User: An arginine on one of the target's strands pairs with an aspartate of my nanobody. The target is a bacterial dual OB-containing domain-containing protein.

Target: MAYVKRIVCLANSCKPRGRCIAGKEMLATGEYGGWIRAVSARSTAEVSLFECEYRDGTIPVLMDIIDVPMRFAAPQDHQTENHVIDIGRWMKRGRLSWDELEELCEQPESIWINSDHTNQGQYDCISREEAATLGNSLMLIHKKDFTVEVTSRIWDGVRSRTYRGKFDHNGAHYNLSVTDPVVRDVFQEHKEGDYPLKDVYLCISLTEPYKEDGRCHKLVAAVIGNPPLRA

Starting binder: QVQLVESGGGLVQPGGSLRLSCAASGFTFDEYIMNWVRQPPGKGLEWVSDITGRRRIKTYVDSVEGRFTIIRDNDKKMVYLQMTSLKTEDTAVYYCAKDIWTNGKIVLQHEGQGTQVTVSS

Here is the predicted structure of the unmutated complex.
């Protein structure tokens, strides 16, 4: 049976054919519920720009309150928050204020399991088997200190820029890939180096296993600052 | 059985004010978003405003923002729409509703007769 979910948009990251859009449900009471990840029925699951477009031709930005038409819940392993979108226009209903973000935060002891890392990262991935023990794939955390690291890398002979987020949490140092397109837009013309940010909220996501290494990756899907990050 | 009864409409000049009321019964009122929806002459339904149950978080269509205020009284099971600075384009039959979404369209699942608001010089 079709339904509508009202969500506060807390992630809107790029994928090859669209967007990964997620947020916390605003219940009919006005209280906040759990995480919702908006997915398409396609095998790649991303939502196209056309599918998430508002009436005025714009797409959701972080902190938008959105009514999203949905068909059914479609949990997939640790990504238990998945709901398949329905045909229909997404409706902007308002915006969350900065002062309200703390209410939406989780207070995890660690960012899932701290067992593994990629060559470039720290505590940035876990095995498929470890992920299968989890019941979630999204969290919002508040960090007083967060660093965007801008570097270049060579993969398969191709130079590209990379954006990583560095922060401490409960005595552990994390170095995670950043997939927030606003971060890329802001820092695309910056020199390589470390760029500290103060007092930010981070949406962290845990992926399906990557084809390349078979591991689930921890990503910074959104960096929410005040004032908002702008290029 | 869900019942929603609108009242408070009337004829008013541009710039005027009206307060619409909606009496609700037959459901757990403070657990639902309550909506105001309007139907202008010769047009389809358009959403105007809604308000969440316990926390009373309010939202409005852009064209009425700053002019209309939605209010709920959960003890009396009432929803109000305080309208000010009325314009001729606000002329419509106004309905209150609790469940309005079906397939991306507005459908009144439980409706009264609505209340007519006419803004004319």

What surrounds that pair?

Model: Around target R6 and binder D50, the binder meets a loop at target L27 to Y32 and strand residues including M26 and R93. Numbering is sequential along each chain, not an antibody scheme. Every structure and outcome here is a computed prediction, with nothing measured in a lab.

User: The first trial swaps binder T59, which rests against target R93. What does T59A do?

Model: Predicted binding is improved, making this the working design. Alanine still meets R93, while binder W101 loses target M91. A smaller side chain may fit better beside the arginine.

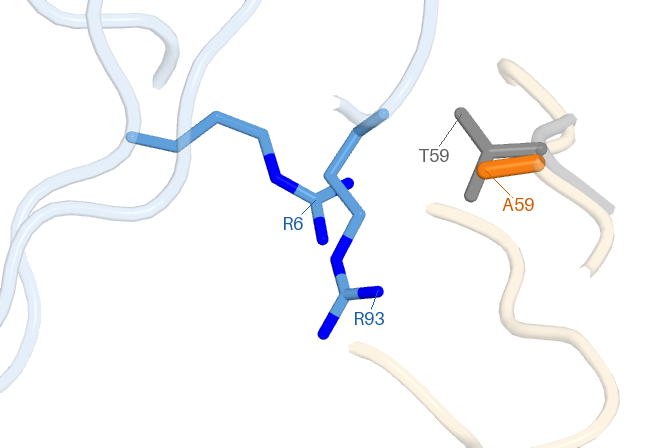
T59A near target R6 and R93, with the old side chain gray, the new orange and the target blue. In every panel, a dashed line is a polar contact in that particular model; the description keeps to bonds found in a majority of the models.

User: And Y32F, T52D and R55N? Binder Y32 grazes target A28, and T52 meets target G30. R55 lies along target T29 to E31 and salt-bridges E103.

Model: Computed binding goes down sharply, leaving no reliable pose. Removing a positive charge and adding a negative one near target glutamates may be responsible.

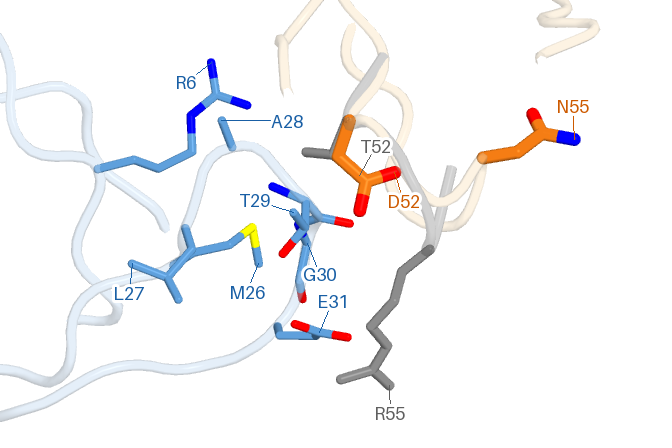
T52D and R55N overlaid on the earlier pose, beside target M26 to E31.

User: What about T52M with W101F? Binder T52 contacts target G30, and W101 now just brushes target V4.

Model: The modelled interaction gets weaker. Methionine reaches target R6, M26 and G30, while F101 has no stable partner. The longer methionine may crowd the loop, but neither swap is isolated.

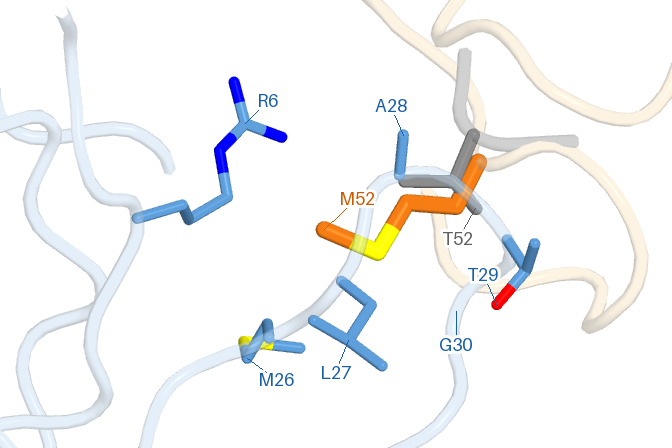
T52M beside target R6, M26 and G30.

User: Next come T52Q, R54T and R55Q. Binder T52 meets target G30. Both arginines form backbone hydrogen bonds with target T29, and they pair with target E31 and E103 respectively.

Model: Predicted affinity falls steeply, with no dependable pose. Neutral replacements cannot form those salt bridges, which plausibly contributes.

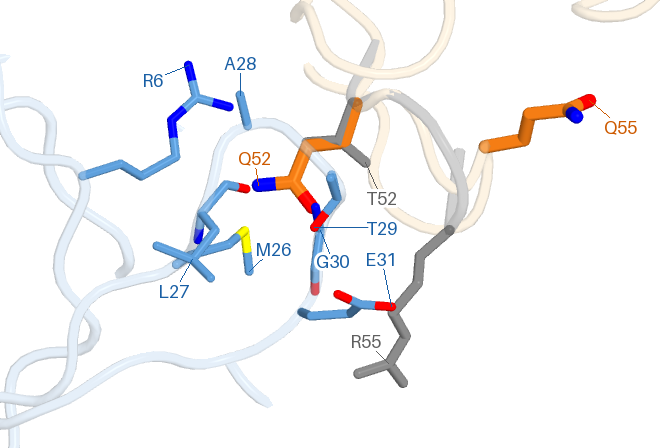
T52Q and R55Q overlaid on the earlier pose, near target T29, G30 and E31.

User: How about D30S, I57F and W101F? Binder I57 sits against target M26 and G30, while D30 skims target T29 and W101 skims target V4.

Model: Computed binding goes up, and all three swaps carry forward. F57 contacts target M26, I65 and R93, and binder R55 gains a salt bridge to target E100. S30 stays peripheral and F101 lacks a steady contact. The ring at 57 probably suits this largely hydrophobic patch, though the gain belongs to the set.

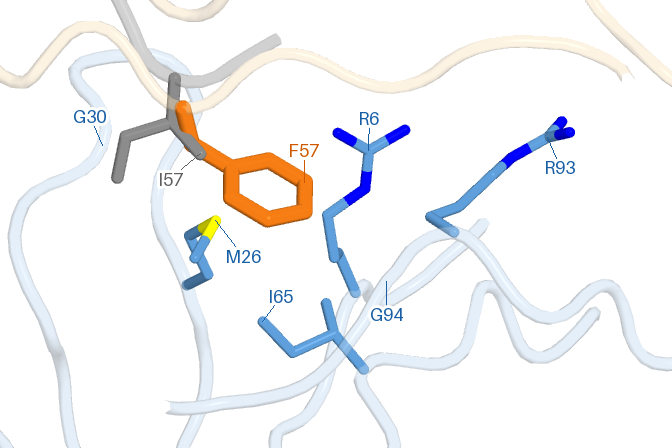
I57F among target M26, I65 and R93.

User: What if binder F57, on that patch, is swapped through F57Q?

Model: That is predicted to be strongly deleterious. No convincing pose emerges, perhaps because a polar amide cannot replace the ring's broad nonpolar face.

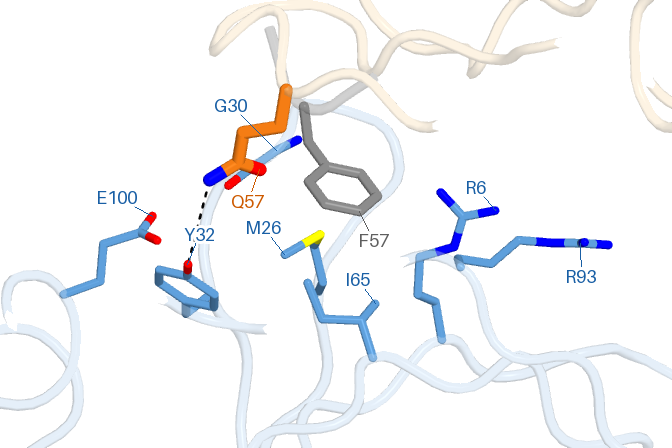
F57Q near target M26, I65 and R93.

User: And A59T, where the binder's alanine touches target R93?

Model: Predicted binding is reduced. Threonine also touches R93, so the contacts don't explain it, but the result agrees with the first trial.

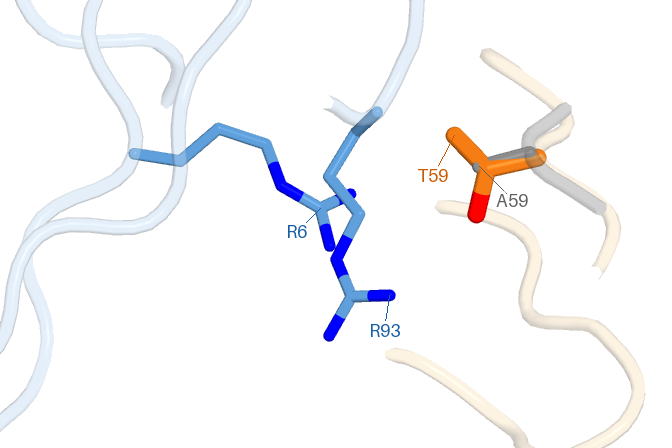
A59T beside target R6 and R93.

User: F57Y adds a hydroxyl to the binder's ring on target M26, I65 and R93. What happens?

Model: The modelled interaction gets much weaker, and the pose becomes uncertain. The hydroxyl may lack room or a hydrogen-bond partner, so being aromatic seems insufficient.

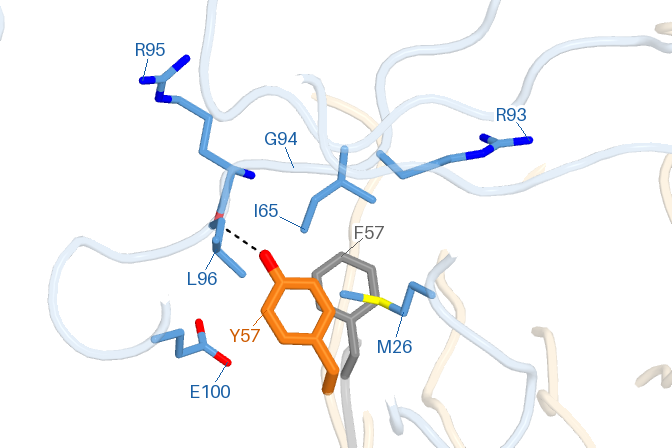
F57Y near target M26, I65 and R93.

User: Consider G53S, R54H and K58R. Binder G53 bonds backbone to backbone with target A28, R54 holds target T29 and E31, and K58 grazes target R93.

Model: Predicted affinity falls a long way, with no trustworthy pose. Serine may distort the backbone, and mostly neutral histidine is a poor partner for glutamate. Either could matter.

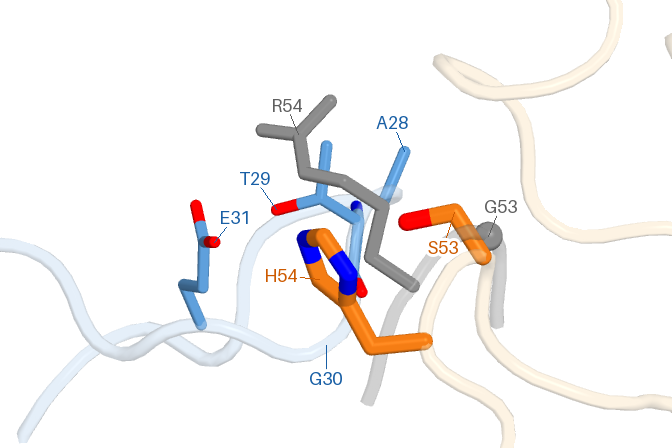
R54H and G53S overlaid on the earlier pose, beside target A28 to E31.

User: What of I33S, R54K and V107I? Binder I33 leans on target A28, R54 engages target T29 and E31, and V107 has no regular partner.

Model: Predicted binding is greatly reduced, and no pose is secure. Lysine keeps the charge, so arginine's shape or isoleucine's nonpolar contact may be what is missing.

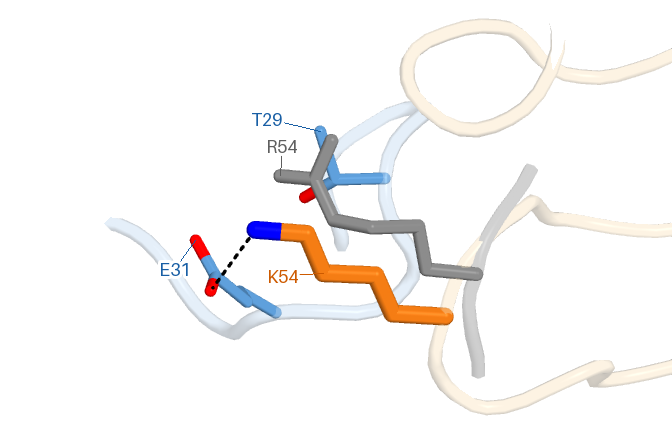
R54K near target T29 and E31.

User: And A59T, F101W and K105S? Of these binder residues, only A59 has a steady contact, with target R93.

Model: Together they are predicted to be highly deleterious. T59 keeps R93 and W101 reaches target V4, but binder F57 loses R93. Binder D50 also no longer sits near target D67's like charge. The drop exceeds that of A59T alone, suggesting that at least one other swap adds to it.

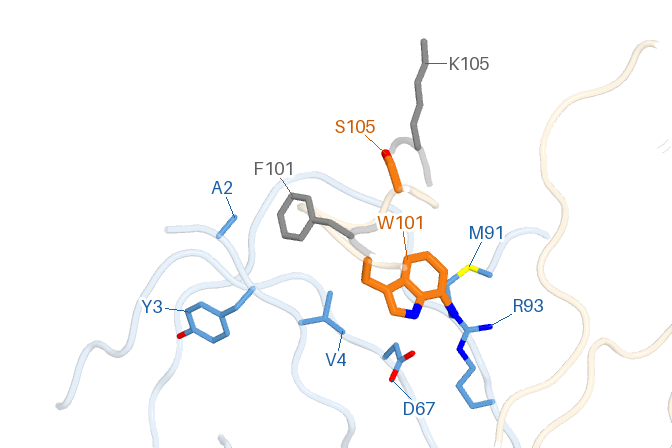
F101W and K105S with target V4, M91 and R93.

User: Binder D50 pairs with target R6 but lies near the negative target D67. How does D50G fare?

Model: Computed binding goes down heavily, without a settled pose. The salt bridge likely outweighs any repulsion, although glycine could also loosen the binder's strand.

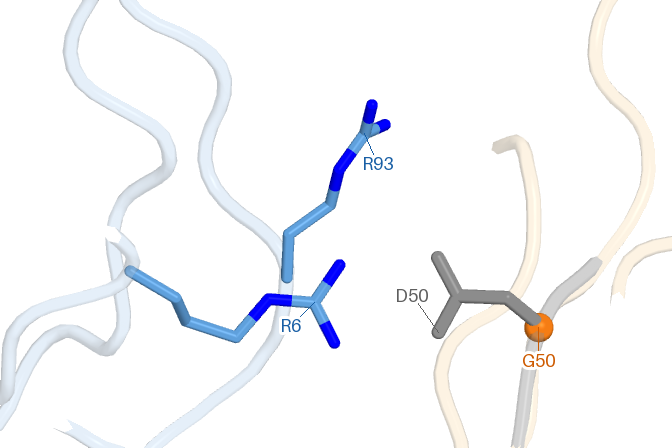
D50G overlaid on the earlier pose, with target R6 and R93.

User: Then Y32S, R54H and A59Y? Binder Y32 brushes target A28, R54 meets target T29 and E31, and A59 touches target R93.

Model: The modelled interaction gets far weaker, and placement is unreliable. A lost salt bridge at 54 or crowding at 59 could each explain it.

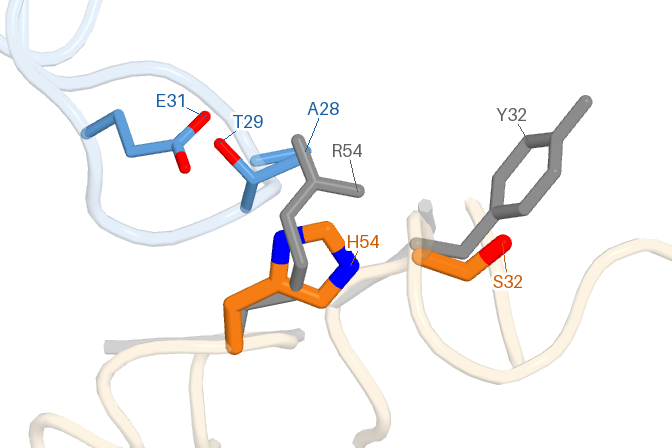
R54H and Y32S near target A28, T29 and E31.

User: How do T52S and F57W do? Binder T52 rests on target A28 and G30, and F57 on target M26, I65 and R93.

Model: Predicted affinity falls sharply, with no clear pose. Tryptophan may be too large for the patch, and serine lacks threonine's methyl group, but their effects can't be separated.

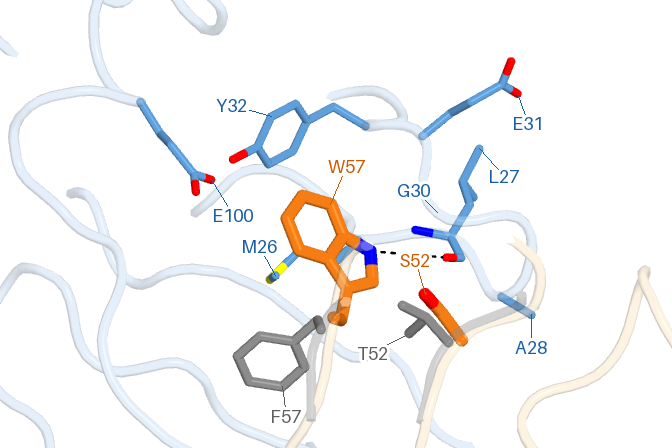
F57W and T52S near target M26, A28 and G30.

User: What about E31Q and Y32D on the binder? Both old residues lightly touch target A28, and binder E31 also skims target T29.

Model: Computed binding goes down. The same light contacts persist, leaving the loss unexplained.

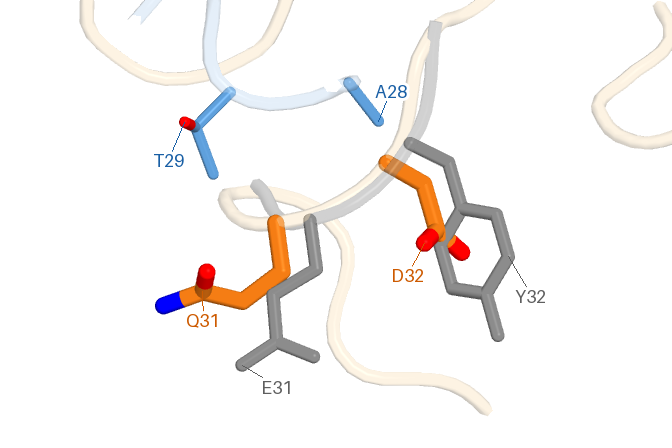
Binder E31Q and Y32D beside target A28 and T29.

User: And R56Q with I106L? Neither binder residue consistently touches the target.

Model: Predicted affinity rises, and both swaps join the working design. Neither new residue makes a steady contact, but binder R55 now meets target Y32, and binder F101 meets target V4. The benefit may be indirect, through a shift in the binder's loops.

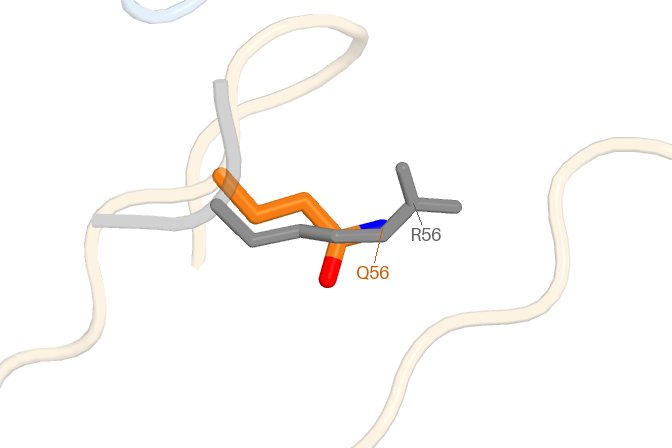
R56Q, with no target residue close enough to draw.

User: Which design comes out best overall?

Model: The one carrying D30S, R56Q, I57F, T59A, W101F and I106L, whose predicted binding is greatly improved over the start, with a confidently modelled interface.

Final binder: QVQLVESGGGLVQPGGSLRLSCAASGFTFSEYIMNWVRQPPGKGLEWVSDITGRRQFKAYVDSVEGRFTIIRDNDKKMVYLQMTSLKTEDTAVYYCAKDIFTNGKLVLQHEGQGTQVTVSS

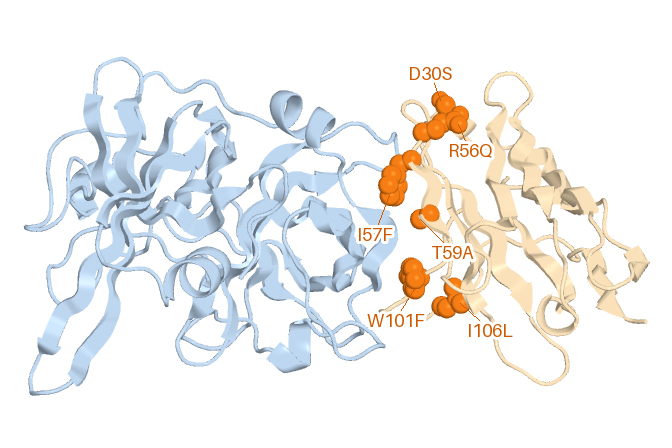
The final complex, with the target pale blue, the binder pale orange and side chains changed from the start as orange spheres.

User: So what does this target want from a binder?

Model: Single swaps give the clearest guidance. The predictions favor aspartate at binder position 50 facing target R6, phenylalanine at 57 against target M26, I65 and R93, and alanine over threonine at 59. They disfavor glycine at 50, and glutamine or tyrosine at 57.

Combined swaps support the rest less directly. Along the target's loop, the predictions favor keeping the binder's nonpolar I33, compact T52 and backbone-bonded G53, with R54 and R55 reaching target E31, E100 and E103. They suggest avoiding extra bulk or negative charge at 52, and replacement of either arginine.